The target is a DUF3764 family protein from an Ignavibacteriota bacterium, and the sequence used may be one domain of it. The site is a largely helical surface bordered by loops and strands, and the binder is a nanobody (VHH).

Target sequence: MITIVFSHGVKDFTEWKKVYDANAEHRAKAGVNVTGLYQSVDDPNMVTIIGNVPSVEDFNNFNSDPELISEMQKAGVTGIPEVKILNKVE

Starting nanobody: EVQLVESGGGLVQPGGSLRLSCAASGGDANLNFAGWFRQAPGKEREFVAAINAGRDRTAYADSVKGRFTISADNSKNTAYLQMNSLKPEDTAVYYCAKYENGRFSDWGQGTLVTVSS

Predicted starting complex, target first:
Amino acid sequence: MITIVFSHGVKDFTEWKKVYDANAEHRAKAGVNVTGLYQSVDDPNMVTIIGNVPSVEDFNNFNSDPELISEMQKAGVTGIPEVKILNKVE
Amino acid sequence: EVQLVESGGGLVQPGGSLRLSCAASGGDANLNFAGWFRQAPGKEREFVAAINAGRDRTAYADSVKGRFTISADNSKNTAYLQMNSLKPEDTAVYYCAKYENGRFSDWGQGTLVTVSS
């Protein structure tokens, strides 16, 4: 079990959130368990998602789906996301 | 470290076709998951197409769907973008990118495509 911290900008959080919510079943089937969804204090359109996945391979399979990438681009994701892939220590 | 080199750009008339290539070399050079992006002058870099060759899946930006085709030949560590029915709006620098560890982390230098009469 590993932890992912995934951050990116969006053009409009409300519109992005609709697409994020619509993908809940897709995340569940991939074993992605989101533990928190955050906005930056200084910029509500800078989003951070924290969640757990069974392995790095499971995360890469989920996040490399071209259709998901296309949907996120249409939803207004901007720039290149920042990703941290973490082992829990404590 | 992987290197990506795009080729195939050039000047073409509206309605014409071009095929872009992206050759990967060095470190982990496979292009199982690759994408094409473009950046027109004064605009942000935008998504064009992506392929997951291992899962035989592709996706396209709405503006190019039906006109552009992404493909990959992993025996050659090369991804391709076939661009048909080109429009002046397609004028941009086209970038190939390799997806790895949750993001597009490795990028080429770009190849210029100009669509003009």

Residues are numbered sequentially along each chain, not by an antibody scheme. All structures and outcomes here are computed expectations, and real binding may differ. Each step makes one swap in the template, the best design so far, and is judged against it.

At the start, the nanobody's CDR2 sits against target N61 and S64 to P66, CDR3 reaches target N60, N63, S64 and I69, and framework F47 rests on target I69, S70 and Q73.

## Step 1: R57K

R57K, in CDR2, performs on a par with the template in silico. Like arginine, lysine forms a salt bridge with target D65 and lies against P66, so either long cation appears to serve. The template keeps R57.

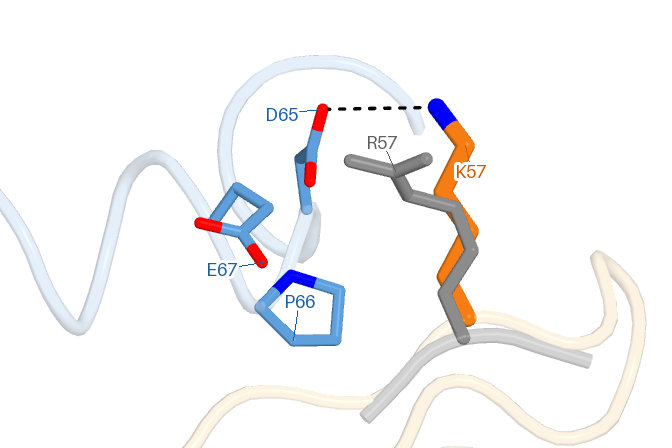
R57K near target D65, P66 and E67, with the old side chain gray, the new one orange and target residues blue. Only one of the repeated predictions is pictured each time, with dashes for its possible hydrogen bonds; some don't hold up in repeat predictions, and the text doesn't count them.

## Step 2: Y99T

The CDR3 swap Y99T gives an about equally good predicted binder and is not kept. Tyrosine hydrogen-bonds to target N63, including its backbone, and packs against N63 and S64. Threonine only grazes S64, and binder N52 loses its hydrogen bond to that residue. These losses cost surprisingly little.

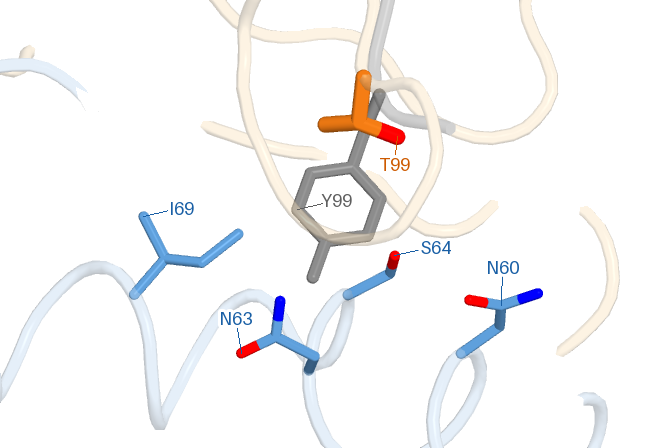
Y99T with target N60, N63, S64 and I69.

## Step 3: F33Y

With F33Y in CDR1, the design holds level in silico. Phenylalanine rests on target S64, but the tyrosine variant has no reliable pose, so what the added hydroxyl does is unknown. F33 stays.

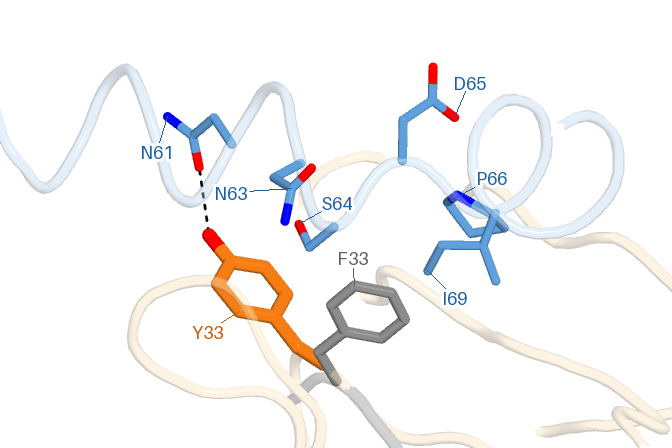
F33Y amid target N61, N63 to P66, and I69.

## Step 4: I51Y

I51Y, in CDR2, underperforms in silico and is dropped. Isoleucine hardly reaches target P66, and the variant cannot be placed with confidence. A bulky ring may disturb the base of the loop, though the contacts cannot show this.

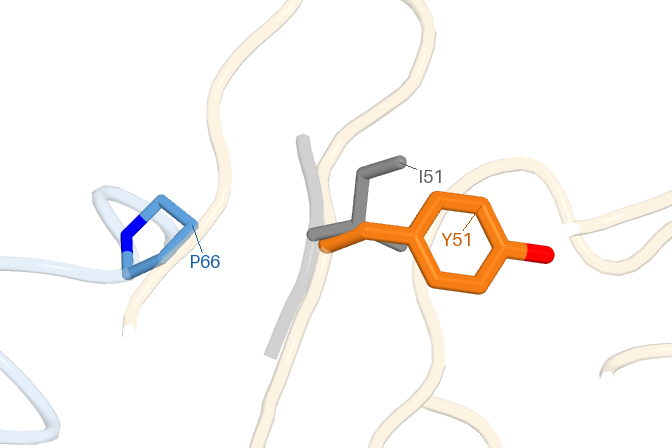
I51Y beside target P66.

## Step 5: R57N

The R57N variant is a poorer predicted binder, so R57 remains. Asparagine is short and neutral and cannot reproduce the salt bridge to target D65. The new pose is uncertain, but since lysine is tolerated, charge and reach probably matter here.

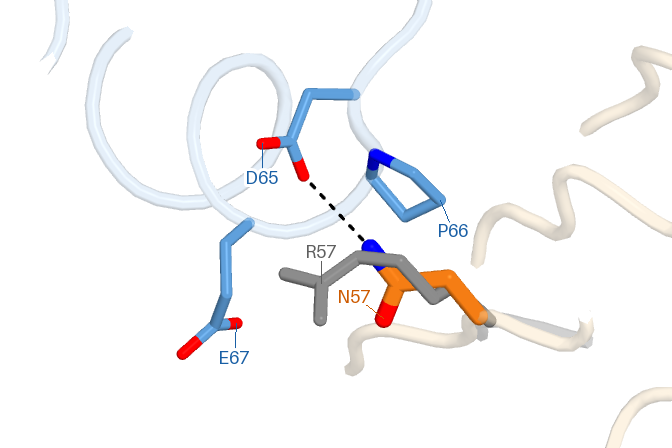
R57N facing target D65, P66 and E67.

## Step 6: R103Y

R103Y, in CDR3, outperforms the template in silico and replaces it. Arginine only skims target P81 and V83, whereas tyrosine packs against I80 and P81, a nonpolar loop surface that plausibly suits a ring better than a charge.

Elsewhere, binder F37 meets target Q73, binder E44 forms a salt bridge with target K11, and binder N52 gains a hydrogen bond to the target S64 backbone. The binder's G102 backbone loses its bond to target N63. The benefit may therefore be spread across the interface.

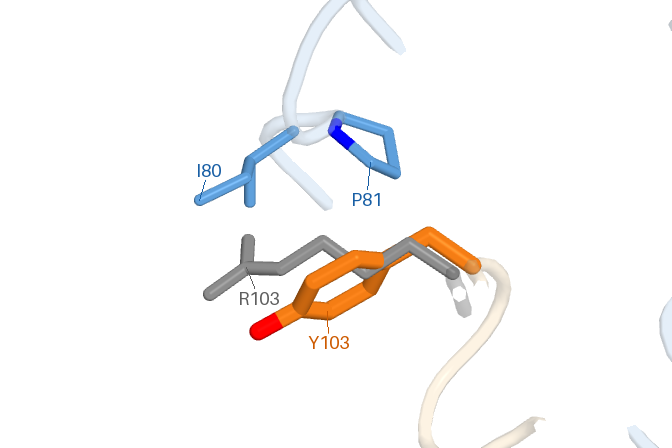
R103Y with target I80 and P81, the old binder superposed on the new pose.

## Step 7: Y99K

Y99K makes a poorer predicted binder and is discarded. In the current template, Y99 hydrogen-bonds to the target N63 backbone and lies against S64 and I69. Lysine yields no trustworthy pose. Since threonine is tolerated in the earlier template, the added charge may matter more than the missing ring.

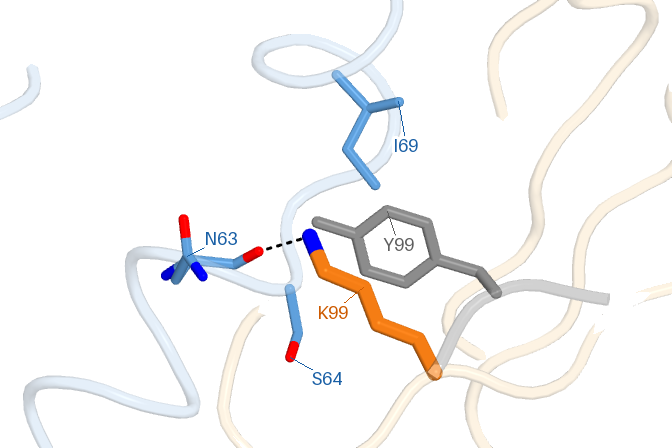
Y99K near target N63, S64 and I69.

## Step 8: T58I

In silico, the CDR2 swap T58I underperforms, and T58 is retained. Threonine makes only glancing contact with target P66 and the variant's pose is unresolved, so the contacts do not explain the decline.

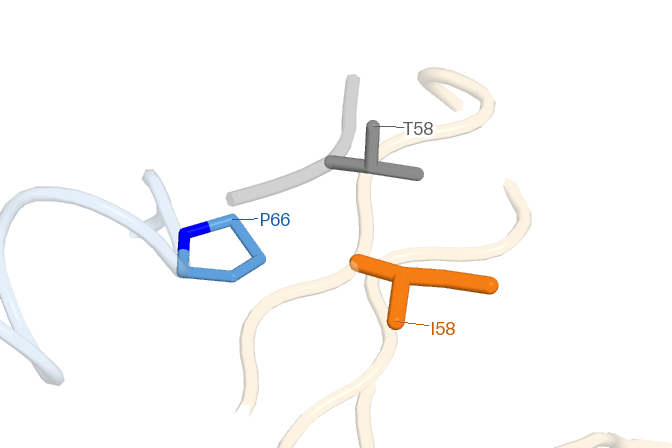
T58I next to target P66.

## Step 9: N52F

N52F, also in CDR2, is a far poorer predicted binder and is not adopted. Asparagine hydrogen-bonds to target S64, including its backbone, and packs against P66. Phenylalanine cannot make those bonds and needs more room, which probably accounts for the drop, although no dependable pose confirms it.

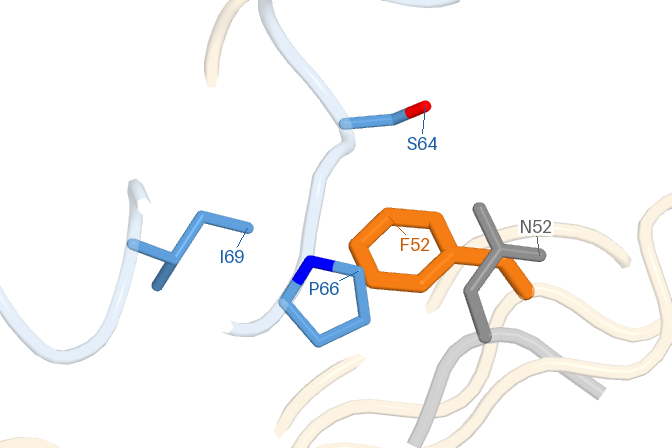
N52F with target S64, P66 and I69.

## Step 10: G102Y

With G102Y in CDR3, the design outperforms the template by a wide margin in silico and becomes the new template. Glycine merely brushes target N63 and P81. Tyrosine packs against target F6, F59, N63 and V83 and hydrogen-bonds to target N60.

The ring appears to fill a mostly hydrophobic patch between helix and strands, while its hydroxyl suits the polar rim. This seems to outweigh the lost packing of binder A50 on target P66 and of binder Y99 on target S64.

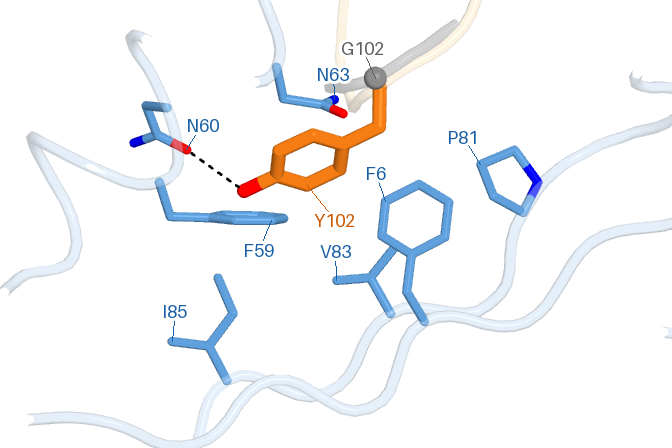
G102Y among target F6, F59, N60, N63, P81, V83 and I85.

## Step 11: Y102L

Y102L underperforms in silico, leaving Y102 in place. Leucine still packs against target F6, F59, N63 and V83, but the hydrogen bond to N60 is gone, as is that from binder N52 to target S64. Hydrophobic packing alone seems to supply only part of what tyrosine offers.

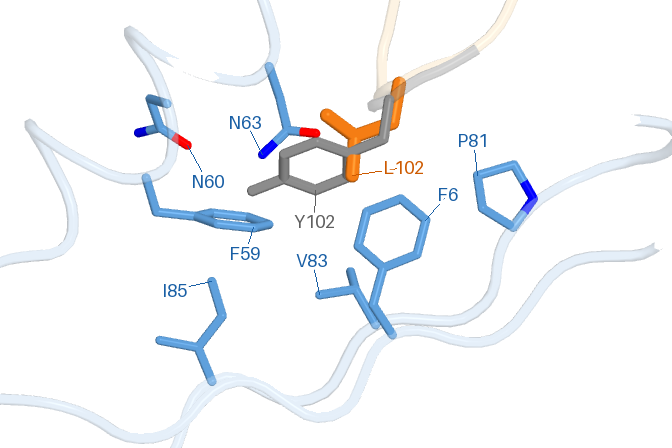
Y102L among target F6, F59, N60, N63, P81, V83 and I85.

## Step 12: F104Y

The CDR3 swap F104Y yields a poorer predicted binder and is set aside. The ring trades target I69 for Q73, suggesting that the hydroxyl fits poorly beside the nonpolar isoleucine. Binder F33 gains contact with target P66, but binder F47 leaves Q73 and binder R55 loses its hydrogen bond to the target N61 backbone.

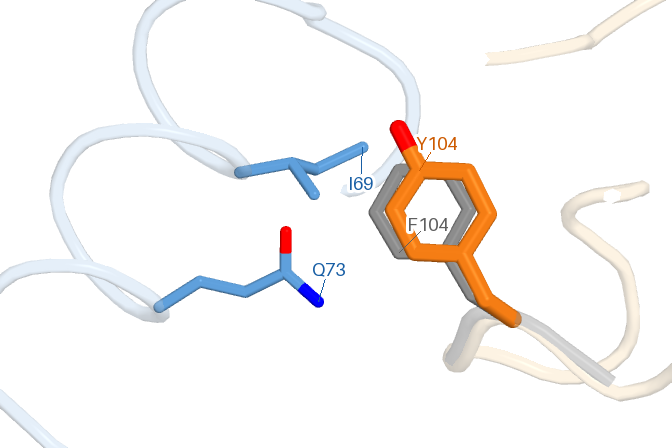
F104Y with target I69 and Q73.

## Step 13: F33L

F33L is a better predicted binder and is carried forward. Leucine rests on target S64 as phenylalanine does. Binder A50 regains its packing on target P66, while binder R55 gives up its hydrogen bond to the target N61 backbone. The smaller side chain may let CDR2 settle closer to the proline.

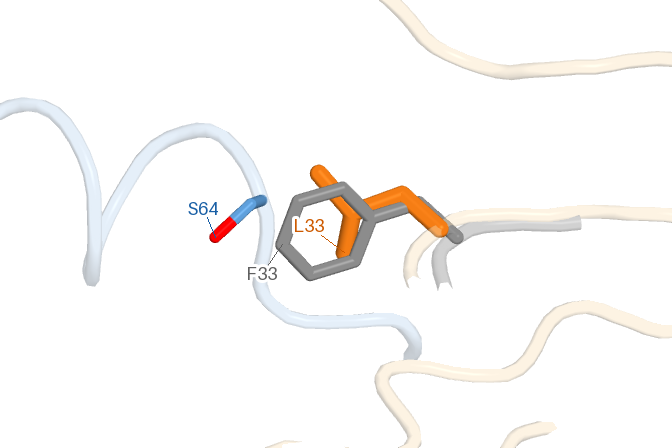
F33L beside target S64.

## Step 14: R57K

Repeated in the current template, R57K again leaves performance in silico about unchanged. Lysine preserves the salt bridge with target D65 and the packing on P66, supporting the view that the two cations are interchangeable. R57 is kept.

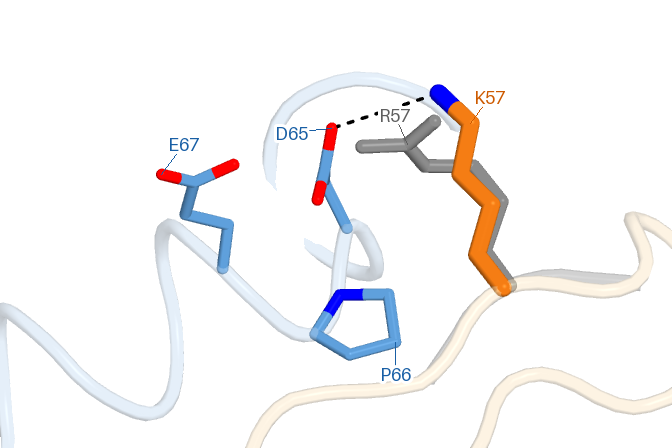
R57K alongside target D65, P66 and E67.

## Step 15: I51L

I51L is neither a better nor a poorer predicted binder, and I51 stays. Both residues scarcely touch target P66. Together with the tyrosine result, this suggests a position that accepts an aliphatic residue of similar size but adds little to the interface.

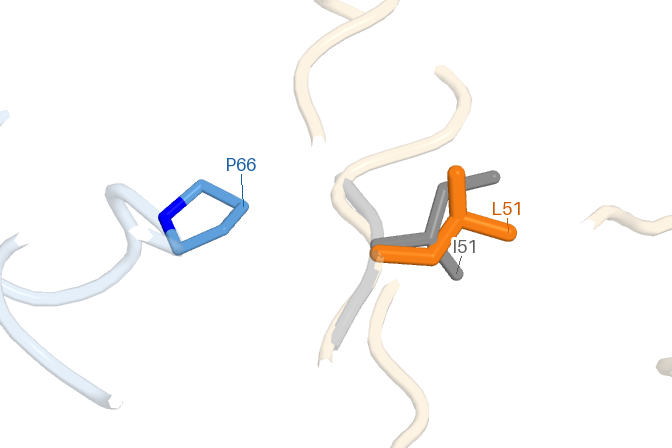
I51L near target P66.

## Step 16: Y102R

Y102R underperforms badly in silico and is rejected. Arginine keeps the hydrogen bond to target N60 and the packing on F59, N63 and V83, but loses F6. Binder Y99 also gives up a hydrogen bond to target N63 while regaining contact with S64. Placing a charge in this hydrophobic patch is probably costly, given that neutral leucine fares less badly.

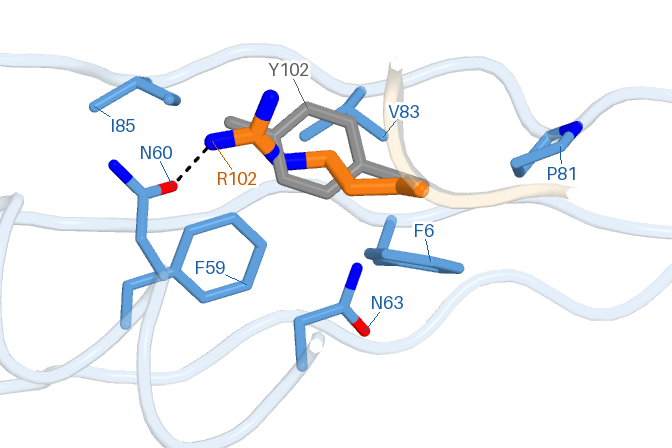
Y102R among target F6, F59, N60, N63, P81, V83 and I85.

## Step 17: A59Y

In CDR2, A59Y gives a much poorer predicted binder, so the alanine remains. Alanine fits against target P66 and E67, whereas tyrosine keeps only P66 and the pose shifts. Binder F37 moves from target Q73 to S70, binder L33 leaves target S64, and the salt bridge from binder E44 to target K11 breaks.

New contacts of binder F47 with target E67 and binder Y102 with target P81 do not compensate. The ring is probably too large for this close approach.

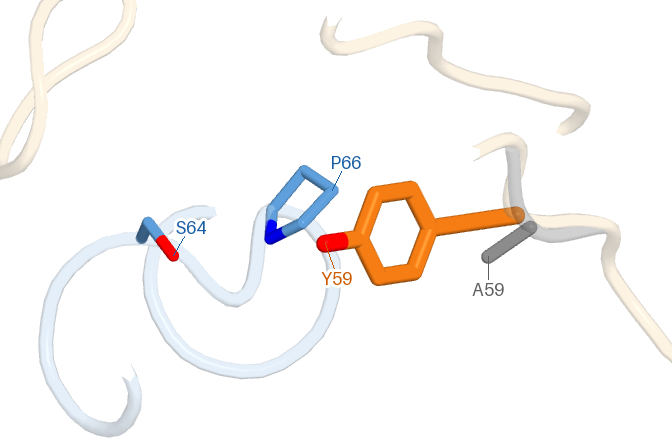
A59Y with target S64 and P66, the old binder superposed on the new pose.

## Step 18: R55K

The CDR2 swap R55K roughly matches the template in silico and is not taken up. Arginine lies against target N61, which lysine hardly reaches, so this contact appears to contribute little.

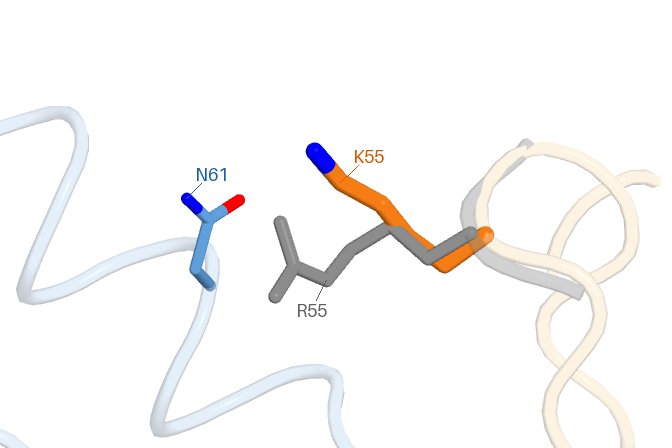
R55K beside target N61.

## Step 19: N101Y

N101Y, in CDR3, underperforms in silico and is left out. Asparagine only grazes target P81. Tyrosine packs against target N60 and S64, but binder Y99 loses a hydrogen bond to target N63. A ring on these polar residues may gain too little to offset the disturbance to the loop.

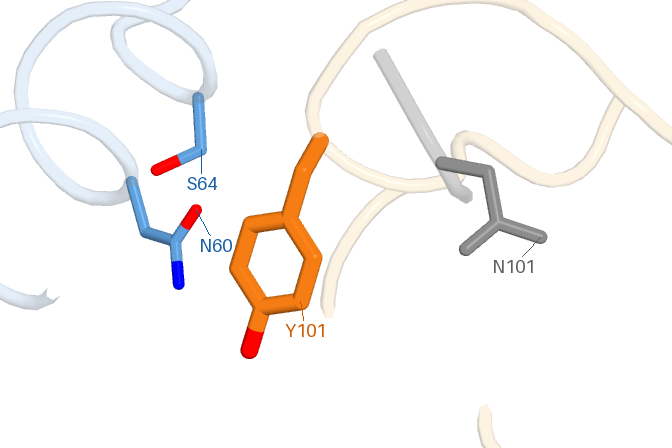
N101Y with target N60 and S64, the old binder superposed on the new pose.

## The final design

The best design is the template from step 13, carrying F33L, G102Y and R103Y. It is a far better predicted binder than the starting nanobody, and its interface is modelled with confidence.

Final nanobody: EVQLVESGGGLVQPGGSLRLSCAASGGDANLNLAGWFRQAPGKEREFVAAINAGRDRTAYADSVKGRFTISADNSKNTAYLQMNSLKPEDTAVYYCAKYENYYFSDWGQGTLVTVSS

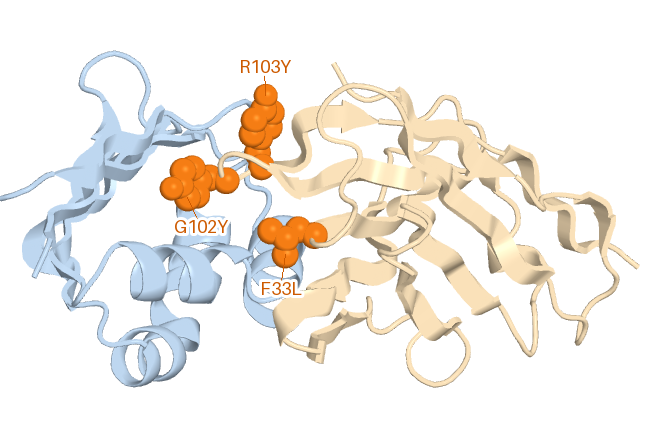
The final complex, with the target pale blue, the binder pale orange and side chains that differ from the start as orange spheres.

## What the target wants

The predictions favor aromatic residues in CDR3. Tyrosine at binder position 102 gives the largest gain, covering target F6, F59 and V83 while hydrogen-bonding to N60. Tyrosine at 103 covers target I80 and P81, and phenylalanine is preferred to tyrosine at 104, against target I69.

Around target S64 to E67, they favor a compact fit, with binder leucine at 33, a hydrogen-bonding asparagine at 52 and a small residue at 59. Position 57 wants arginine or lysine to pair with target D65. Binder framework residues F37, F47 and E44 complete the modelled interface at target Q73, S70 and K11, though none is tested by a swap.

The predictions disfavor large rings at binder positions 51, 52, 59 and 101, a positive charge at 99 or 102, isoleucine at 58, and a short neutral residue at 57. Added bulk appears to pay off where it meets open nonpolar surface on the target, and to cost where the binder already fits closely.